A proline stands at the start of a helix on the molybdenum cofactor guanylyltransferase of Actinomycetes, offering its nonpolar ring to a binder. Around it lie acidic side chains, leucines and a loop dotted with arginines. This is the site addressed by a helical minibinder of 64 residues. The structures and binding effects described here may be plausible, but all are computed, not measured.

Target sequence: MTERRFAGIVLAGGSARRLSGVDKPELRVGGISLLGRAVEALAGADPVVVCGPRRPGYDTVVWTREAVPGAGPVAALAAGLEAVGDAELVVLLAADLPGIRRSTVDRLRSTVVDTDGAVLVDATGERQWLVSAWRTAALRGAMPERPENASLRRTLGGLRIAEVPAEPGESDDIDTPEDLEKHR

Starting binder: QPLTPEELRDELQILAFYIETYFRRAGGPSPSSLKPEYRAELERKAAEHPAMRAFYERYLREAA

Modelled complex:
């Protein structure tokens, strides 16, 4: 049986215009950057596309950016889709997930059978649009002509979606020092 | 135990994340507007290493 080829898209856009110079995707949790964790979770993807400012140390990824910085996640996704080639599936990840693993990605991919995609659902029942897997053609077909300031929920919510219950920690993100301390 | 240069870089990024978050919560860059518990935490983090203290003190001077 031939395994379905998949690509990865990591949304790693950010604003680093403060005196502090913080670049959240490069914060390290347990010795590995948040961006590095997302890339490792996508082991086996071809290609891995990272949408955001280029950062050193990721020689095997394809870098891209939306035309207008700050145009939002749908614009970044649309830019990433230009680079995924003929991959049958796309796994879509944020770059702030300290608990993301290869097993998370494997479960999402294996769940896309008779649907357009699969989305992780946290313990509160909230869909995690940036922890998801999709048929590439369905994702391309859903892209609006003008993706600026569009929401992922409104863009993708009409597709056929399988929900994947999150295991503990898989949907955690790093937004505050308190979040970081939980994972140190 | 002294930090390696790489470990120090990582700790400075973490300090910067604390600084940025806590000043955002205060509504601006003024140290006097920080809640006492946030100021105490920043001072504690900065005291972990001379380079971290120097970074924090420089930030305070430039933010003022």
């Amino acid at each position: 049986m031939t395994e379905r080829r998949f690509a990865g898209i990591v949304l790693a856009g950010g604003s680093a215009r403060r005196l502090s110079g913080v670049d959240k995707p490069e914060l390290r949790v347990g010795g590995i950057s948040l961006l590095g964790r997302a890339v490792e979770a996508l082991a086996g993807a071809d290609p891995v596309v990272v949408c955001g400012p280029r950062r050193p140390g990721y020689d095997t990824v394809v870098w891209t950016r939306e035309a207008v910085p700050g145009a939002g996640p749908v614009a970044a996704l649309a830019a990433g889709l230009e680079a995924v080639g003929d991959a049958e599936l796309v796994v879509l990840l944020a770059a702030d997930l300290p608990g993301i693993r290869r097993s998370t990605v494997d479960r999402l991919r294996s769940t896309v059978v008779d649907t357009d995609g699969a989305v992780l659902v946290d313990a509160t029942g909230e869909r995690q649009w940036l922890v998801s897997a999709w048929r590439t053609a369905a994702l391309r077909g859903a892209m609006p002509e003008r993706p600026e300031n569009a929401s992922l929920r409104r863009t993708l919510g009409g597709l056929r979606i399988a929900e994947v219950p999150a295991e503990p920690g898989e949907s955690d993100d790093i937004d505050t020092p308190e979040d970081l301390e939980k994972h140190r | 135990q002294p930090l390696t240069p790489e470990e120090l870089r990582d700790e400075l990024q973490i300090l910067a994340f604390y600084i940025e978050t806590y000043f955002r919560r205060a509504g601006g860059p003024s140290p006097s507007s920080l809640k006492p518990e946030y100021r105490a935490e920043l001072e504690r983090k900065a005291a972990e290493h001379p380079a971290m203290r120097a970074f924090y003190e420089r930030y305070l001077r430039e933010a003022a």

The binder meets the site mainly through its first helix, with its third helix reaching the target's L19. Each mutant is built from the current lead, initially the starting binder, and compared with it.

## Mutant 1: F17→I, E20→D, R24→H

The combination of F17→I, E20→D and R24→H seems to hurt predicted binding badly. In the lead, the binder's F17 nestles among the target's V22, L27, I174 and L180, while its E20 forms a salt bridge with target R18. Isoleucine may fill that space poorly, and aspartate may fall short of the arginine. The mutant cannot be placed reliably on the target, however, so no single cause can be picked out.

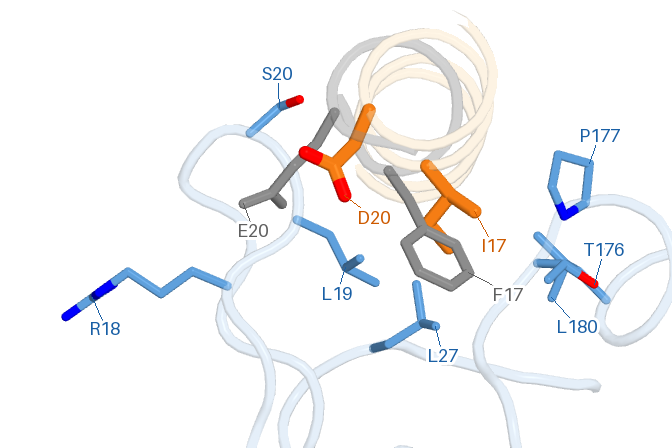
F17→I and E20→D, with old side chains in gray, new ones in orange and target residues, including R18, L27 and L180, in blue. Each close-up shows one of several predicted models, with close polar atoms joined by dashes; a bond that most other predictions lack is treated as absent in the text.

## Mutant 2: E20→P, R25→S

The binder bearing E20→P and R25→S is predicted to stick to the target far worse than the current lead. It gives up the charges that pair binder E20 with target R18 and binder R25 with target E178, and no dependable complex emerges. Proline also lacks the backbone NH that a helix uses for hydrogen bonding, so it may distort the first helix.

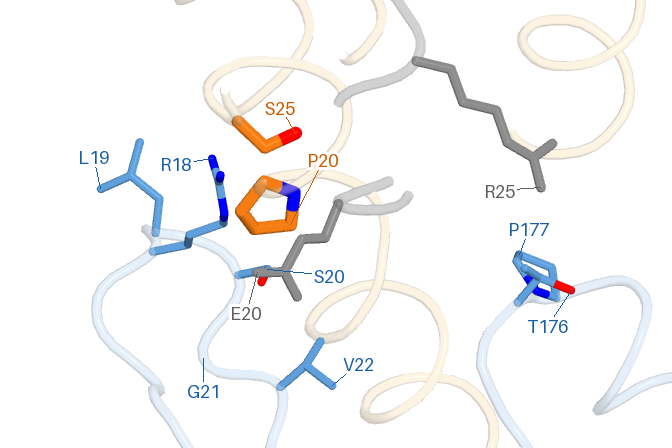
E20→P and R25→S, overlaid on the lead's pose near target R18, S20, V22 and P177.

## Mutant 3: E11→D, R24→E, E62→R

The thing to know about E11→D, R24→E and E62→R is that together they weaken the modelled interaction. Shortening binder E11 could strain its salt bridge to target R184, and glutamate at binder position 24 would put a negative charge near target D175. Binder E62 only grazes target L19. These are inferences from the lead, since the mutant's placement is uncertain.

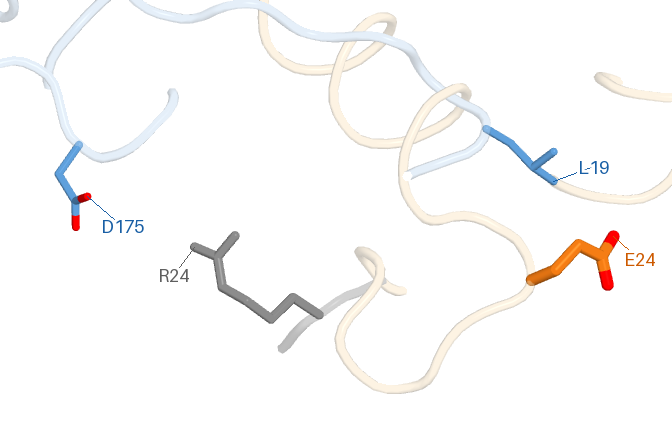
R24→E, overlaid on the lead's pose with target L19 and D175.

## Mutant 4: E6→N, A16→E

When E6→N and A16→E are applied, contact with the target is expected to weaken. Binder E6 hardly reaches target R28, but binder A16 rests against target S20 and V22. A long, charged glutamate may fit poorly where a methyl group sat, though there is no trustworthy structure of the mutant complex to confirm it.

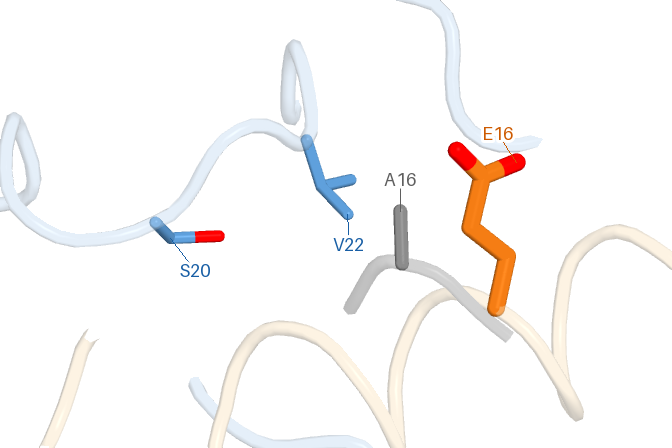
A16→E beside target S20 and V22.

## Mutant 5: A16→V, Y18→H

For A16→V with Y18→H, the computed outcome against the current lead is strongly negative for binding. Binder Y18 lies against target P177 and hydrogen bonds to target E181, a reach that histidine may lack. Valine adds a branched side chain, less suited to helices, close to target S20 and V22. With no settled binding mode, this mutant cannot separate the two effects.

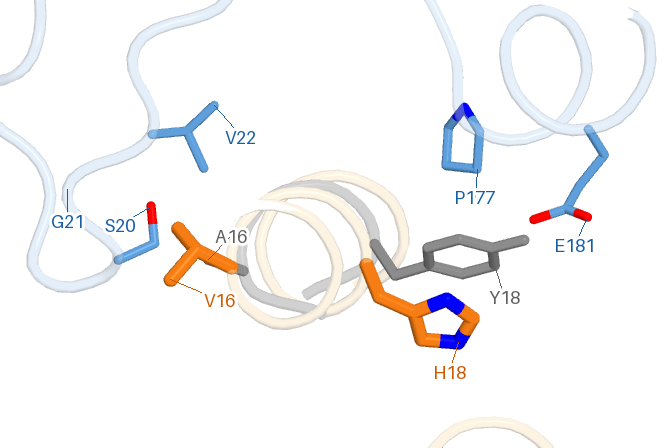
Y18→H and A16→V, overlaid on the lead's pose near target S20, V22, P177 and E181.

## Mutant 6: E11→W, R25→T

Making E11→W and R25→T seems to hurt in the prediction. Each removes a charged partner, for target R184 and E178 respectively. Losing those salt bridges is a reasonable explanation, although where the new side chains would sit is unresolved. The starting binder remains the lead.

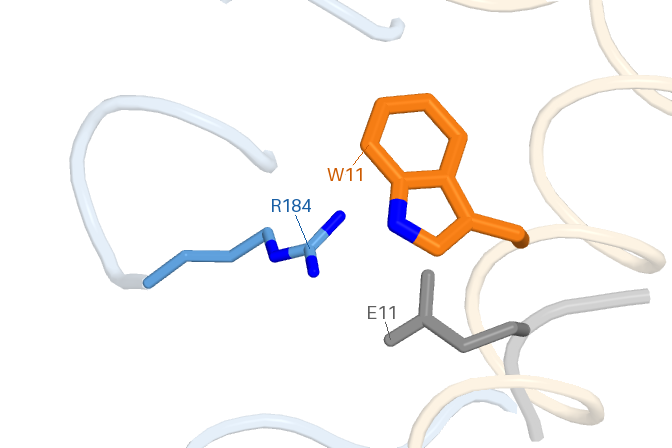
E11→W, overlaid on the lead's pose beside target R184.

## Mutant 7: L15→F, Y18→H

The binder bearing L15→F and Y18→H is predicted to stick better than the current lead, and both substitutions carry forward. Binder H18 still leans on target P177 but loses the hydrogen bond to E181. Neither leucine nor phenylalanine at binder position 15 makes lasting contact with the target.

Elsewhere, binder E20 now meets target R17, and binder F55 meets target S20. The binder may be seated a little differently, but the local contacts do not explain the gain. Since histidine is tolerated here, A16→V becomes the likelier problem in mutant 5.

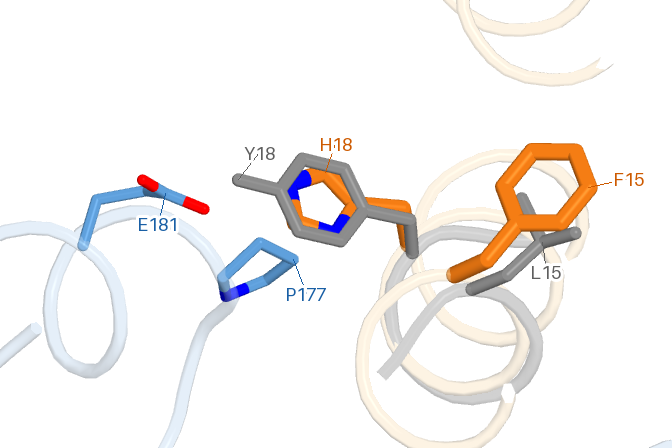
Y18→H and L15→F with target P177 and E181.

## Mutant 8: E20→D, E62→R, A63→V

What matters about E20→D, E62→R and A63→V is that they greatly weaken the predicted interaction. In this lead, binder E20 forms a salt bridge with target R17 and a hydrogen bond with target S20. Binder E62 rests on target L19, which binder A63 just brushes. The mutant finds no convincing position. As in mutant 1, aspartate may be too short for the loop, but again it arrives with other substitutions.

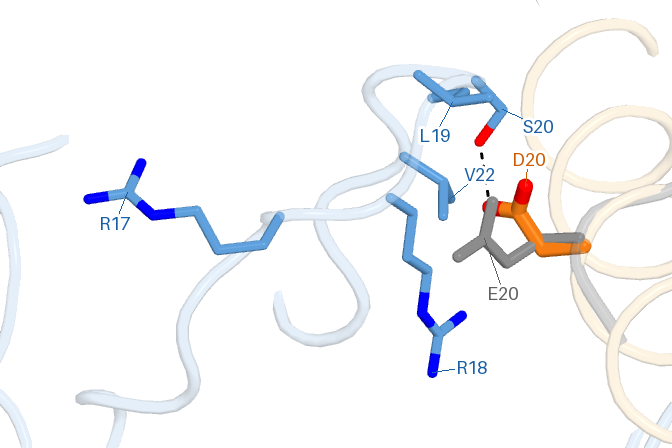
E20→D among target R17, R18, L19, S20 and V22.

## Mutant 9: Q13→N

When Q13→N is applied, modelled contact with the target strengthens, and this mutant becomes the lead. The binder's glutamine only skims target G21, V22, D23 and L27. Asparagine, one methylene shorter, settles against D23 and hydrogen bonds to its backbone, so the shorter arm probably positions the amide better. Nearby, binder A16 gains contact with target V22 and binder F17 with target K24, while binder E20 leaves target R17 for R18.

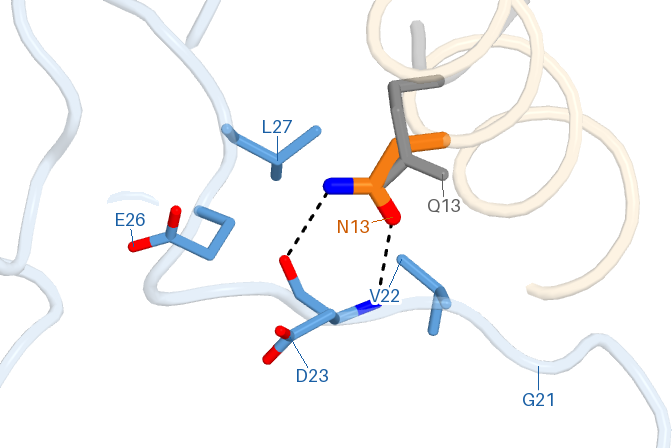
Q13→N beside target G21, V22, D23, E26 and L27.

## Mutant 10: I14→L, F55→L, E62→Q

Computed against the current lead, I14→L, F55→L and E62→Q come out positive for binding, and all three are kept. Binder Q62 rests on target L19, which the glutamate only grazed in the preceding lead. Binder L14 stays at the fringe of target L27 and L180, and binder L55 gives up a faint contact with target S20.

Along the first helix, T21 gains contact with target T176, and R24 gains a hydrogen bond to the backbone of target D175. Binder E20 trades packing against target R18 for V22. The credit cannot be assigned to any one substitution.

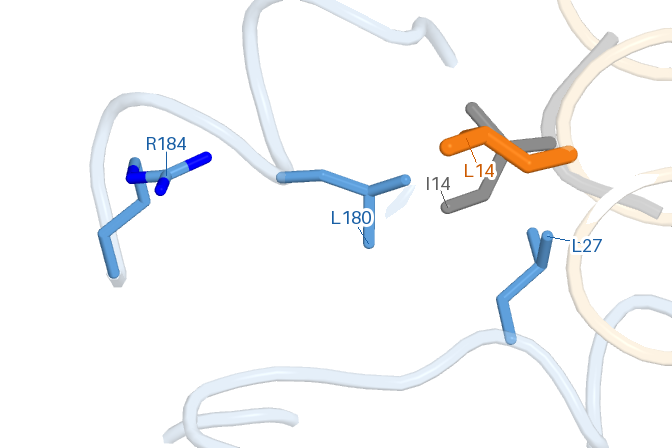
I14→L near target L27, L180 and R184.

## Mutant 11: N13→A, E20→P

The N13→A and E20→P pair seems to hurt predicted binding severely. Alanine cannot make binder N13's hydrogen bond to target D23. Proline cannot make binder E20's bonds to target S20 and the G21 backbone, and it may bend the helix. Either loss could explain why the mutant has no well-defined place on the target.

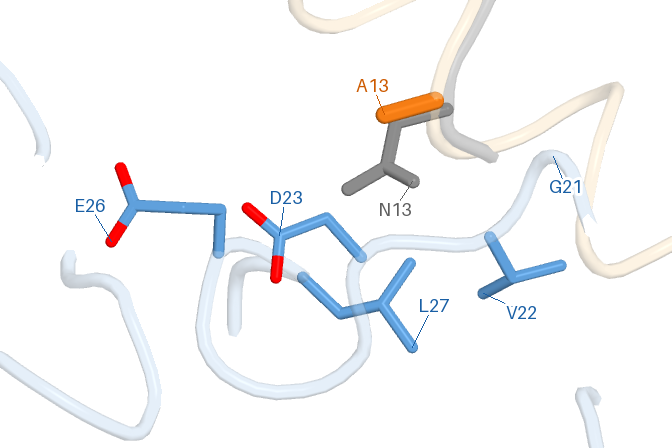
N13→A, overlaid on the lead's pose near target V22, D23 and L27.

## Mutant 12: H18→Y

The binder bearing H18→Y is predicted to stick about as well as the current lead, so histidine stays. Both rings lie against target P177, and tyrosine restores the hydrogen bond to target E181. That bond apparently adds little, perhaps because water satisfies the same groups nearly as well.

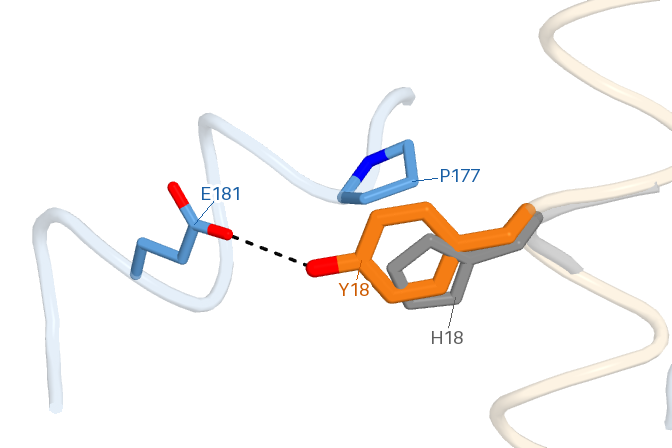
H18→Y with target P177 and E181.

## Mutant 13: D10→A, F17→K, E20→R

The thing to know about D10→A, F17→K and E20→R is that they sharply weaken the computed interaction. No reliable complex results, and the lead suggests several reasons. Alanine removes binder D10's salt bridge to target R28. Lysine brings a charge to the nonpolar patch of target V22, L27, I174 and L180, and arginine reverses the charge facing the target's arginine-bearing loop.

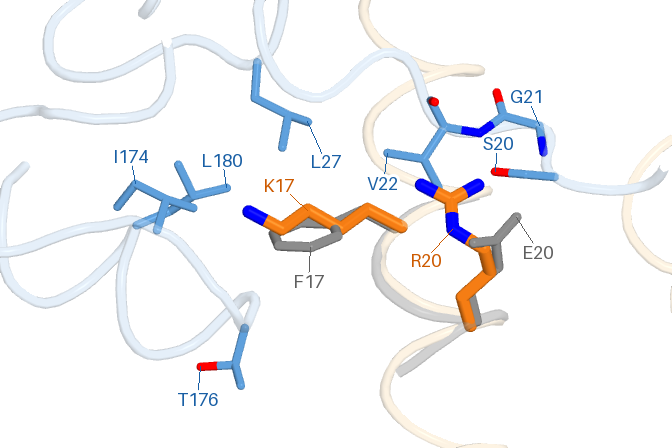
F17→K and E20→R, overlaid on the lead's pose near target S20, V22, L27, I174 and L180.

## Mutant 14: N13→Y, E20→W

With N13→Y and E20→W applied, contact with the target is expected to weaken greatly. Both original side chains hydrogen bond to the target loop running from S20 to D23. Large aromatic rings probably cannot reproduce that geometry and may crowd the loop, though the mutant's arrangement is too uncertain to tell.

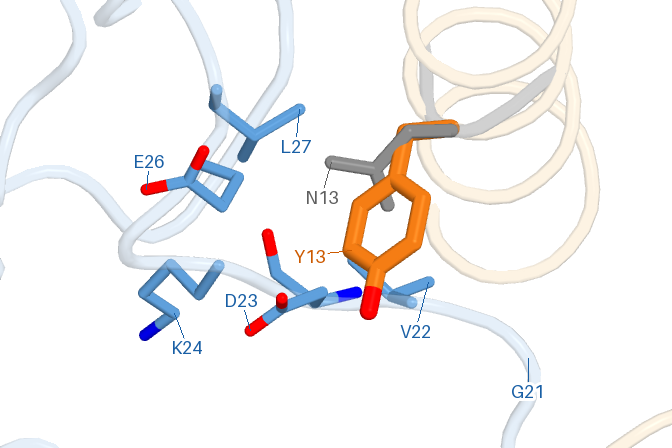
N13→Y, overlaid on the lead's pose near target G21, D23, K24 and L27.

## Mutant 15: H18→Y, M52→K

For H18→Y with M52→K, the computed outcome is positive for binding, and the mutant takes over as lead. Binder Y18 again touches target P177 and hydrogen bonds to E181. Binder A16 gains packing and a backbone hydrogen bond with target S20, and binder F17 regains target K24.

Because H18→Y alone makes no clear difference on the same lead, M52→K appears to matter, by itself or together with tyrosine. Neither side chain at binder position 52 holds a contact with the target, so its effect is presumably indirect.

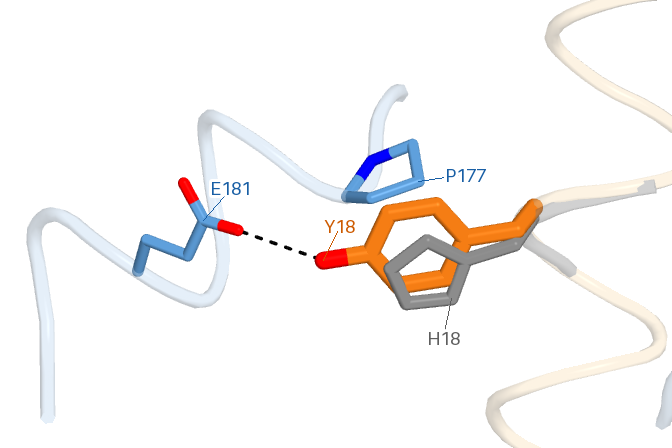
H18→Y beside target P177 and E181.

## Mutant 16: R24→Y

The R24→Y substitution seems to hurt predicted binding a great deal, and it is dropped. Binder R24 forms a salt bridge with target D175 and a hydrogen bond to its backbone. Tyrosine keeps no consistent contact with the target, and binder A16 loses its backbone hydrogen bond to target S20. Arginine's hold on D175 apparently outweighs any repulsion from the nearby target R18.

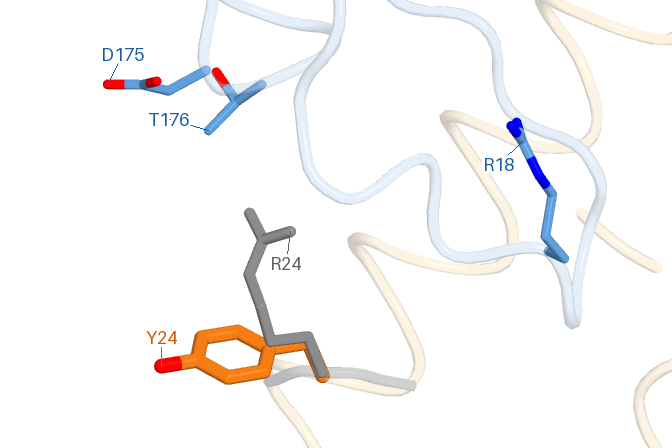
R24→Y with target R18, D175 and T176.

## What this target wants

The best design is mutant 15, with a confidently modelled interface and predicted binding far better than that of the starting binder. It carries Q13→N, I14→L, L15→F, M52→K, F55→L and E62→Q, with tyrosine back at position 18.

Final binder: QPLTPEELRDELNLFAFYIETYFRRAGGPSPSSLKPEYRAELERKAAEHPAKRALYERYLRQAA

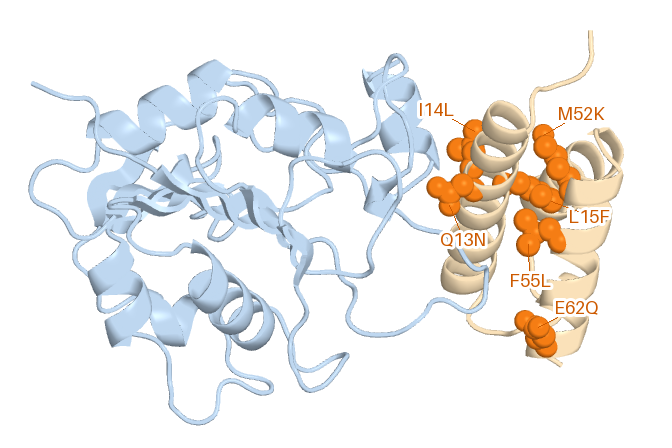
The final complex, with the target in pale blue, the binder in pale orange and side chains that differ from the start as orange spheres.

The predictions favor a helix with a nonpolar center and well-placed polar side chains around it. At the center, binder F17 lies among target V22, L27, I174 and L180. The clearest evidence, from single substitutions, supports asparagine at binder position 13 for the backbone of target D23 and arginine at position 24 for target D175. Support for F17, for a small alanine at 16 and for glutamate at 20, which reaches target R18 and S20, comes from contacts and combined substitutions.

Binder position 18 accepts either tyrosine or histidine against target P177, which binder T21 also touches. At the edges, binder D10 and R25 pair with target R28 and E178, and binder Y59 covers target L19 and S20.

On the binder, the predictions argue against proline in the first helix, bulk at 13 or 16, a smaller or charged residue at 17, replacing the glutamate at 20 and giving up the arginine at 24.